Researcher: The target is a plasmid stabilization protein from Pseudomonadota, and the binder is a nanobody.

Target sequence: MKYSLHPDAKQDMKEAATYYKERGGKRLAQTFFSDFERSISLLTQSPLLGASWLHNTRRLVMHHFPYSIVYKILDTKICVIAVSHNSRRPDYWKKRIQ

Starting design: QVQLQESGGGLVQAGGSLRLSCTTSGRILFVSTDSWFRQAPGEEREFVGAIRRPGGSTYYADSVKGRFTISRDNAKNTFYLQMNSLKTEDTAVYYCAAKEIGDDELSPSAADYWGQGTQVTVSS

Computed backbone of the complex, before any changes:
Amino acid sequence: MKYSLHPDAKQDMKEAATYYKERGGKRLAQTFFSDFERSISLLTQSPLLGASWLHNTRRLVMHHFPYSIVYKILDTKICVIAVSHNSRRPDYWKKRIQ
Amino acid sequence: QVQLQESGGGLVQAGGSLRLSCTTSGRILFVSTDSWFRQAPGEEREFVGAIRRPGGSTYYADSVKGRFTISRDNAKNTFYLQMNSLKTEDTAVYYCAAKEIGDDELSPSAADYWGQGTQVTVSS
Repeated sequence: MKYSLHPDAKQDMKEAATYYKERGGKRLAQTFFSDFERSISLLTQSPLLGASWLHNTRRLVMHHFPYSIVYKILDTKICVIAVSHNSRRPDYWKKRIQ
Repeated sequence: QVQLQESGGGLVQAGGSLRLSCTTSGRILFVSTDSWFRQAPGEEREFVGAIRRPGGSTYYADSVKGRFTISRDNAKNTFYLQMNSLKTEDTAVYYCAAKEIGDDELSPSAADYWGQGTQVTVSS
């Protein structure tokens, strides 16, 4: 199955990676991207792996970082709505889905 | 800004092998996919293969499967195209490309950054 990131989810990724680069250098930011790529690879193989979540989305918690992939399954692909820090208000991304 | 430079092109006899290199530099933090494309004279640029960053999943055009292999050396910021069992129809200018995180599309239009190209000529 294929995937895409909502433009604001792409920005979430860039902001998280920048945060980790500032705190732990380029290697830590690259590890964050690695964990995201591993997680999205699992979702493209098993789209129902994430738990049902708010507003008809699904949520997969990333393995090594306190972030979650919030996504929808549309026809032939996974649409990533947000890459959200687990401490943020759970539905701050609500407007991204309409 | 991401800069890409190909090297390793040249003339080779059919059945031979050649390895292309692409050195990447600049703002590579957000690069998710390293790709190879090729363009024969009078034709459009076509997908050859790609490797995703961490996890290393590879993808190949049907015309090169089993003959070409993509690999990456993260320490050198370099990725490679190993071309074996070369055929005359493999003759083209080969381009490396890079794509930022965004989706898993692999077409030429999805690439964000391009190298200048290196000629590969396969003689019979």

How does this design sit on the target?

Modeller: All structures and outcomes here are computed, not measured. Numbering runs sequentially along each chain, not by an antibody scheme.

In the binder's CDR1, Leu29 rests against target Ala17, Lys21, Ala29 and Phe33, and Phe30 against target Lys14 and Phe33. In CDR2, Pro54 meets target Ser34. In CDR3, Glu100 forms salt bridges with target Lys10 and Lys14, and Ile101 touches target Phe33 and Phe36. Beyond this largely helical surface, CDR3 follows a target strand: binder Gly102 shares a backbone hydrogen bond with its Leu5, Asp103 lies against its Ser4, and Asp104 against its Lys2 and Tyr3. This design is our first reference, the running best on which edits are made.

Researcher: Is the Ile101Tyr+Asp104Tyr variant a stronger or weaker binder than the reference?

Modeller: Far weaker, by prediction. These CDR3 positions originally touch target Phe33 and Phe36, and Lys2 and Tyr3, respectively. With two tyrosines, the binder has no reliable placement. The rings may crowd the interface, but neither can be blamed separately.

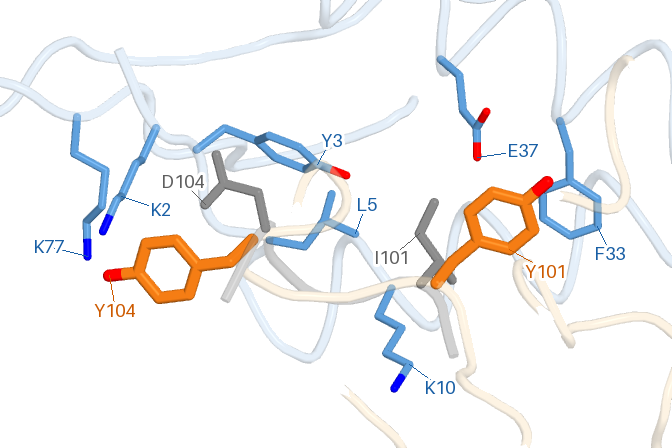
Ile101Tyr+Asp104Tyr, with old side chains in gray, new ones in orange, and target residues including Lys2, Tyr3 and Phe33 in blue. These views use one predicted model apiece and draw its polar contacts as dashes; the description keeps to bonds found in a majority of the models.

Researcher: Evaluate Pro54Ala+Asp104Tyr: better binder, worse, or equivalent?

Modeller: A worse binder, as modelled. Alanine removes the rigid CDR2 ring beside target Ser34, while tyrosine adds bulk by the target strand. The resulting pose is too uncertain to show which matters.

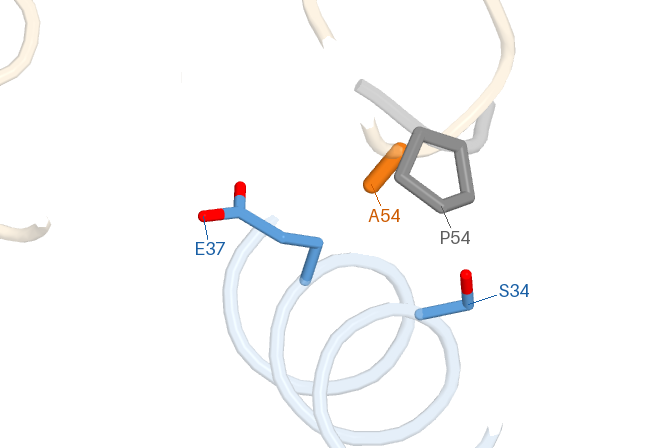
Pro54Ala beside target Ser34 and Glu37.

Researcher: Does Arg53Lys favour or disfavour binding?

Modeller: It strongly disfavours predicted binding. Arg53 in CDR2 only grazes target Glu37, and lysine keeps the charge, yet no dependable pose emerges. The contacts don't explain so large a loss.

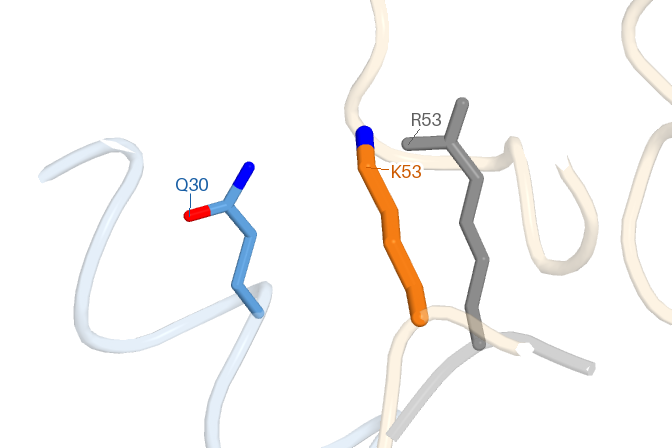
Arg53Lys with target Gln30.

Researcher: Is Phe30His+Asp104Glu stronger or weaker?

Modeller: Weaker in the predictions. The CDR1 ring against target Lys14 and Phe33 becomes smaller and more polar, and the CDR3 acid by target Lys2 and Tyr3 grows longer. Either could disturb the fit, but the new contacts are unresolved.

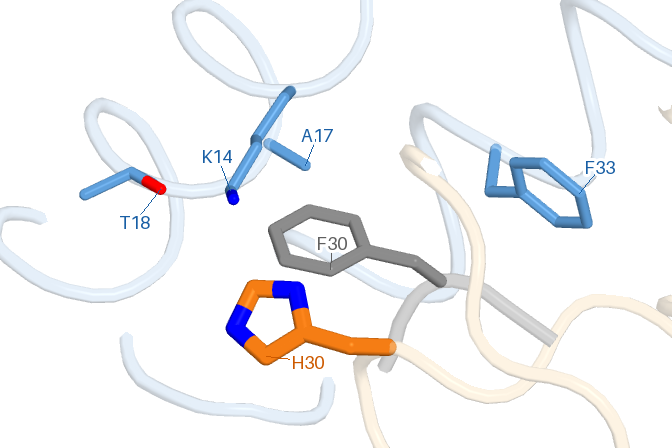
Phe30His among target Lys14, Ala17, Thr18 and Phe33.

Researcher: Does Leu29Phe+Asp104Trp make a better or worse binder?

Modeller: It is expected to be worse. Binder Leu29 sits among target Ala17, Lys21, Ala29 and Phe33, and binder Asp104 along the strand. Both edits demand more room, which may be why the variant cannot be placed with confidence.

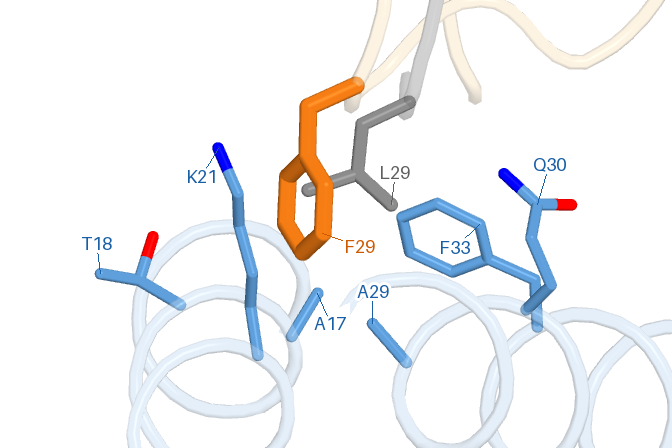
Leu29Phe with target residues including Ala17, Lys21, Ala29 and Phe33.

Researcher: Comment on whether Asp104Ser favours or disfavours binding.

Modeller: It favours predicted binding and becomes the reference. Aspartate simply lay against target Lys2 and Tyr3. Serine stays against Tyr3 and hydrogen bonds to that residue's backbone through both its own backbone and its hydroxyl. Binder Glu105 also gains a salt bridge with target Lys2, though binder Leu29 leaves target Ala29. A small polar side chain plausibly lets CDR3 pair more closely with the strand.

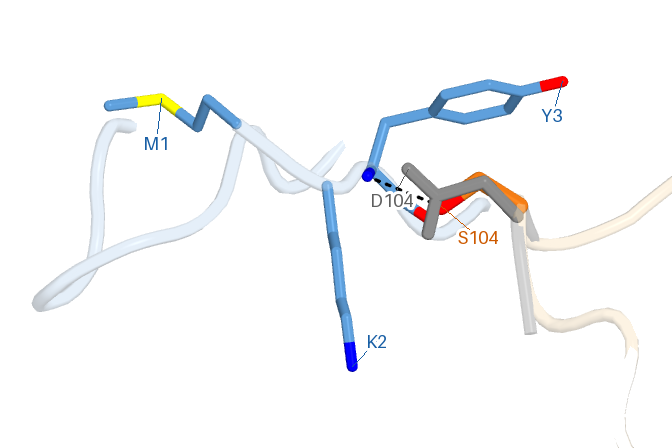
Asp104Ser beside target Met1, Lys2 and Tyr3.

Researcher: With Ser104 carried forward, is Gly55Leu stronger or weaker?

Modeller: Far stronger, as computed, and it joins the reference. This CDR2 glycine had no lasting contact, whereas leucine lies across target Ser34, Glu37 and Arg38. Binder Pro54 trades its packing against Ser34 for a backbone hydrogen bond to it. Even charged residues such as glutamate and arginine have nonpolar stems, and leucine probably gains by covering them on this helix.

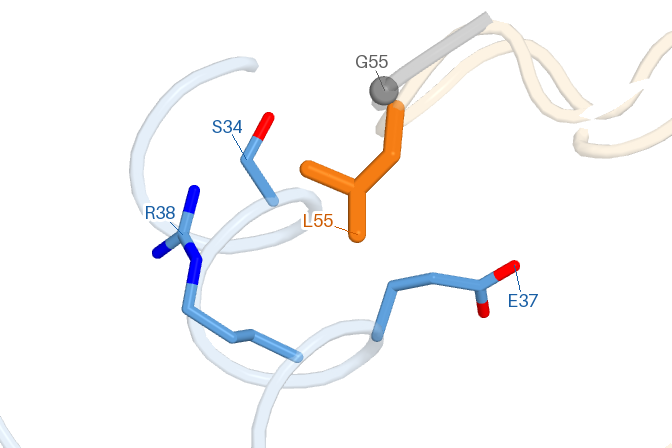
Gly55Leu with target Ser34, Glu37 and Arg38.

Researcher: On the reference with Ser104 and Leu55, is Gly102Trp better, worse, or equivalent?

Modeller: Much worse, by prediction. In this reference, the CDR3 glycine only brushes target Tyr3 and Leu5, and tryptophan leaves the pose uncertain. Light contact need not mean spare room, and the loop may depend on glycine's small size or backbone freedom.

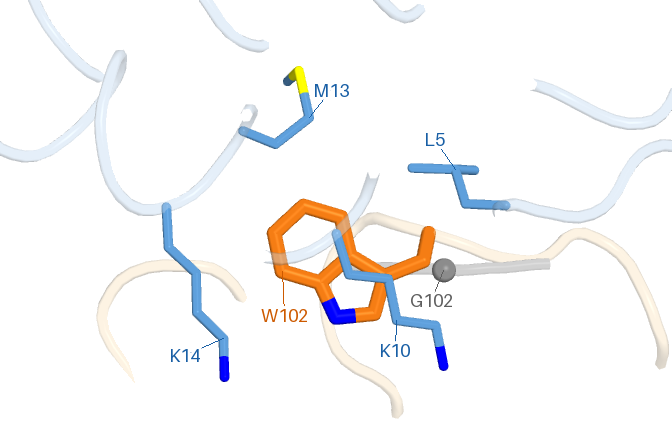
Gly102Trp with target Leu5, Lys10, Met13 and Lys14.

Researcher: Does Thr33Ile+Asp103Gly favour or disfavour binding?

Modeller: It heavily disfavours modelled binding. Binder position 33, in CDR1, makes no consistent contact with either side chain. In CDR3, Asp103 rested against target Ser4, while glycine merely skims Tyr3, Ser4 and Leu5. At target Ser34, binder Pro54 reverts from hydrogen bonding to packing, and binder Leu55 loses contact. This round alone cannot separate the two edits.

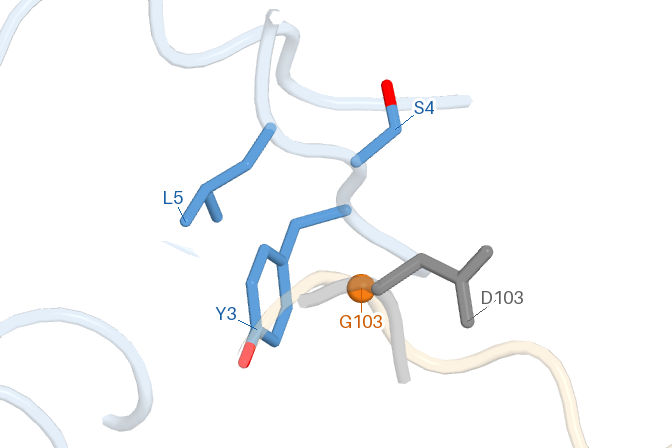
Asp103Gly along target Tyr3, Ser4 and Leu5.

Researcher: Is Ser104Gly stronger or weaker than the reference?

Modeller: It is predicted to be far weaker, with no trustworthy pose. Glycine removes the hydroxyl that bonded to the backbone of target Tyr3, and it may loosen CDR3. Smallness alone appears insufficient here.

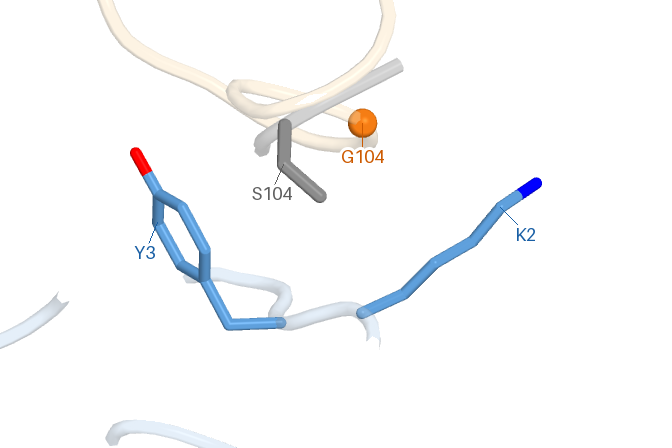
Ser104Gly beside target Lys2 and Tyr3.

Researcher: Evaluate Asp103Gly by itself.

Modeller: A much worse binder, as computed. Packing against target Ser4 again gives way to glancing strand contacts, and binder Pro54 again swaps its hydrogen bond to target Ser34 for packing. So this edit causes a large loss without Thr33Ile. Aspartate may help hold the loop's shape as well as touch the strand.

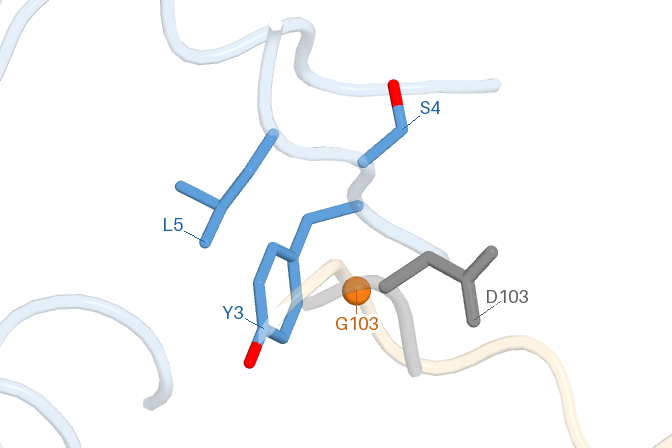
Asp103Gly with target Tyr3, Ser4 and Leu5.

Researcher: Does Phe30His alone favour or disfavour binding?

Modeller: It sharply disfavours binding in the predictions. Both rings lie against target Lys14, so the local contact doesn't explain it. Further away, binder Leu55 loses target Ser34, and binder Pro54 touches that serine without its hydrogen bond. Phenylalanine may cover the lysine's hydrocarbon stem better and steady the whole binder.

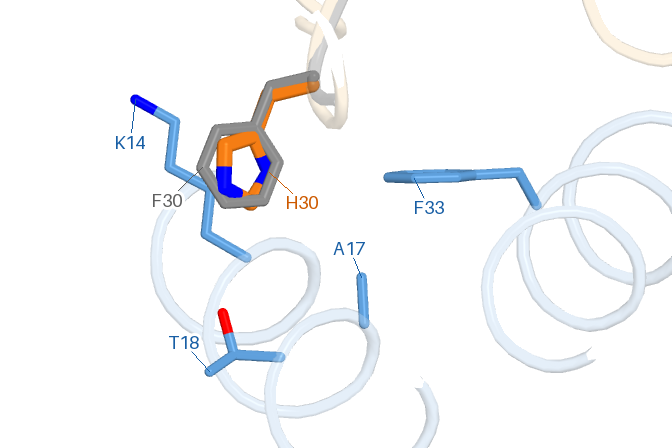
Phe30His near target Lys14, Ala17, Thr18 and Phe33.

Researcher: Is Arg52Phe stronger or weaker?

Modeller: Far weaker, as modelled. In the reference, this CDR2 arginine hydrogen bonds to target Tyr3 and lies against target Glu37, forming a salt bridge with it. Phenylalanine keeps no stable contact. The likely cost is losing a long, positive hydrogen bond donor that reaches both strand and helix.

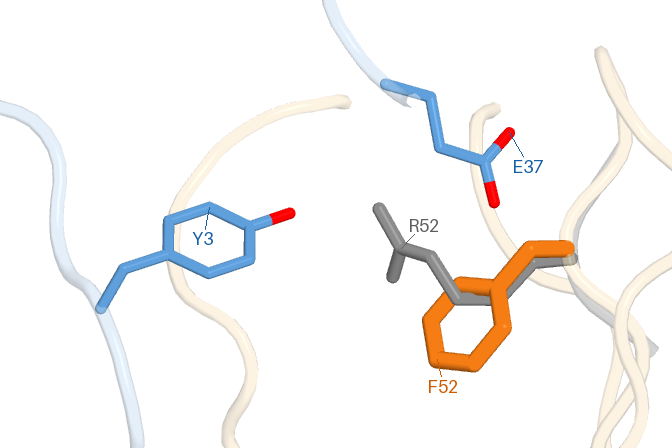
Arg52Phe with target Tyr3 and Glu37.

Researcher: Is Ser104Trp better, worse, or equivalent?

Modeller: Its expected binding is much worse, and its placement is unclear. Tryptophan gives up serine's hydroxyl bond to the backbone of target Tyr3 and is probably too bulky for close strand pairing. Taken with glycine and aspartate, this suggests the position needs a small side chain that can donate a hydrogen bond.

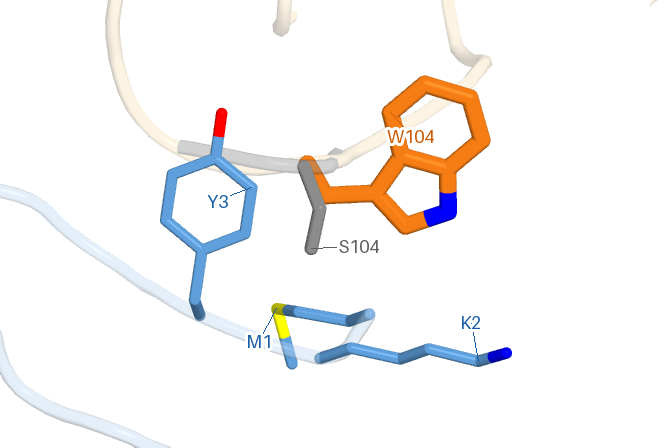
Ser104Trp beside target Met1, Lys2 and Tyr3.

Researcher: Comment on whether Leu55Arg favours or disfavours binding.

Modeller: It greatly disfavours predicted binding. Arginine reaches target Ser41 with a hydrogen bond but gives up leucine's packing across Ser34, Glu37 and Arg38. Binder Arg52 loses its hydrogen bond to target Tyr3 and its salt bridge with Glu37, and binder Pro54 slips from bonding to packing at target Ser34. Extra positive charge near binder Arg52 and target Arg38 may unsettle CDR2.

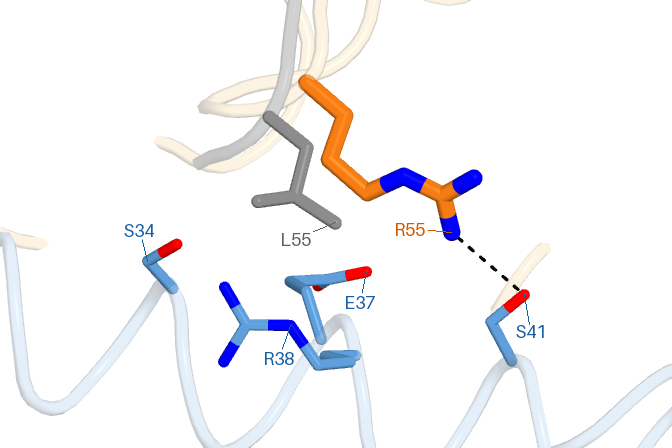
Leu55Arg with target Ser34, Glu37, Arg38 and Ser41.

Researcher: Is Pro54Lys stronger or weaker?

Modeller: Far weaker, by prediction. Proline sits against target Phe33 and Glu37, with its backbone bonded to Ser34. Lysine only rests against Ser34, and binder Leu55 loses target Ser34 and Arg38, although binder Leu29 regains target Ala29. Proline's rigidity probably helps position its neighbour in CDR2.

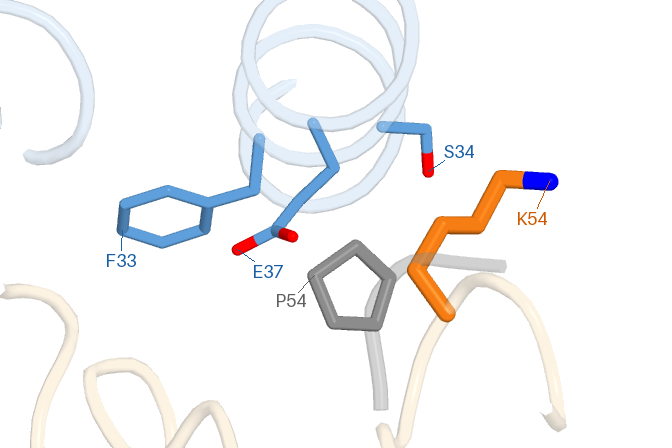
Pro54Lys with target Phe33, Ser34 and Glu37.

Researcher: Evaluate Ile28Thr+Ser32Leu: better, worse, or equivalent?

Modeller: A better binder in the predictions, and both CDR1 edits are kept. Position 28 has no persistent contact before or after. Position 32 had none as serine, but leucine reaches target Phe33. Binder Leu29 loses that ring, while binder Ile101 gains target Lys14. Leucine's nonpolar contact is a plausible cause, though neither edit appears alone.

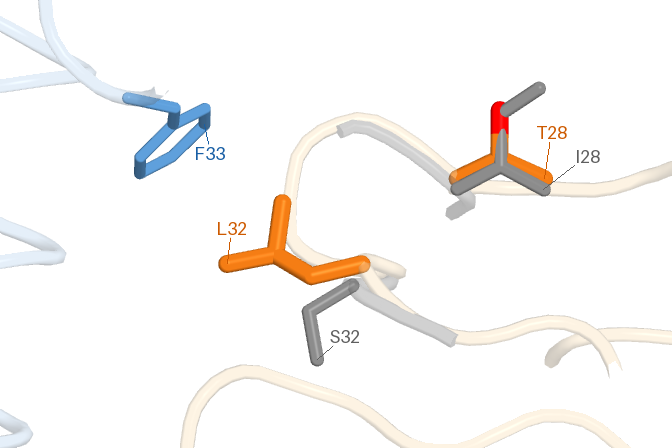
Ile28Thr+Ser32Leu with target Phe33.

Researcher: Which design ranks highest overall?

Modeller: The one carrying Ile28Thr+Ser32Leu+Gly55Leu+Asp104Ser. It is predicted to bind far better than the start, with a confidently modelled interface.

Final design: QVQLQESGGGLVQAGGSLRLSCTTSGRTLFVLTDSWFRQAPGEEREFVGAIRRPLGSTYYADSVKGRFTISRDNAKNTFYLQMNSLKTEDTAVYYCAAKEIGDSELSPSAADYWGQGTQVTVSS

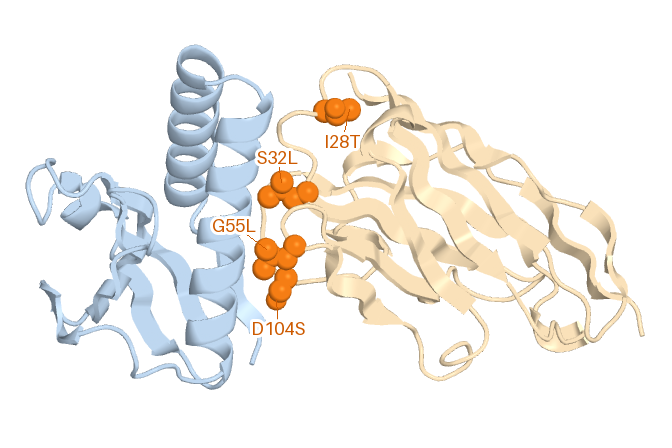
The whole final complex, with the target in pale blue, the binder in pale orange, and side chains that differ from the start as orange spheres.

Researcher: What does this target want from a binder?

Modeller: The predictions favour nonpolar cover on its helices. In CDR1, that means Leu29 on target Lys21, Phe30 on target Lys14 and Leu32 on target Phe33. In CDR2, it means a rigid Pro54 by target Phe33, Ser34 and Glu37, and Leu55 across target Ser34, Glu37 and Arg38. In CDR3, Ile101 covers target Lys10, Met13, Lys14 and Phe33.

They also favour well-placed polar groups: binder Arg52 linking target Tyr3 and Glu37, binder Asp103 against target Ser4, and the small hydroxyl side chain of binder Ser104 bonding to the strand at target Tyr3. Binder Glu100 pairs with target Lys14, though no edit tests it.

They disfavour tryptophan at binder positions 102 and 104, glycine at 103 and 104, positive side chains at 54 and 55, histidine at 30 and phenylalanine at 52. Even lysine in place of binder Arg53 fares badly, so a conservative edit at a lightly touching position is not automatically safe.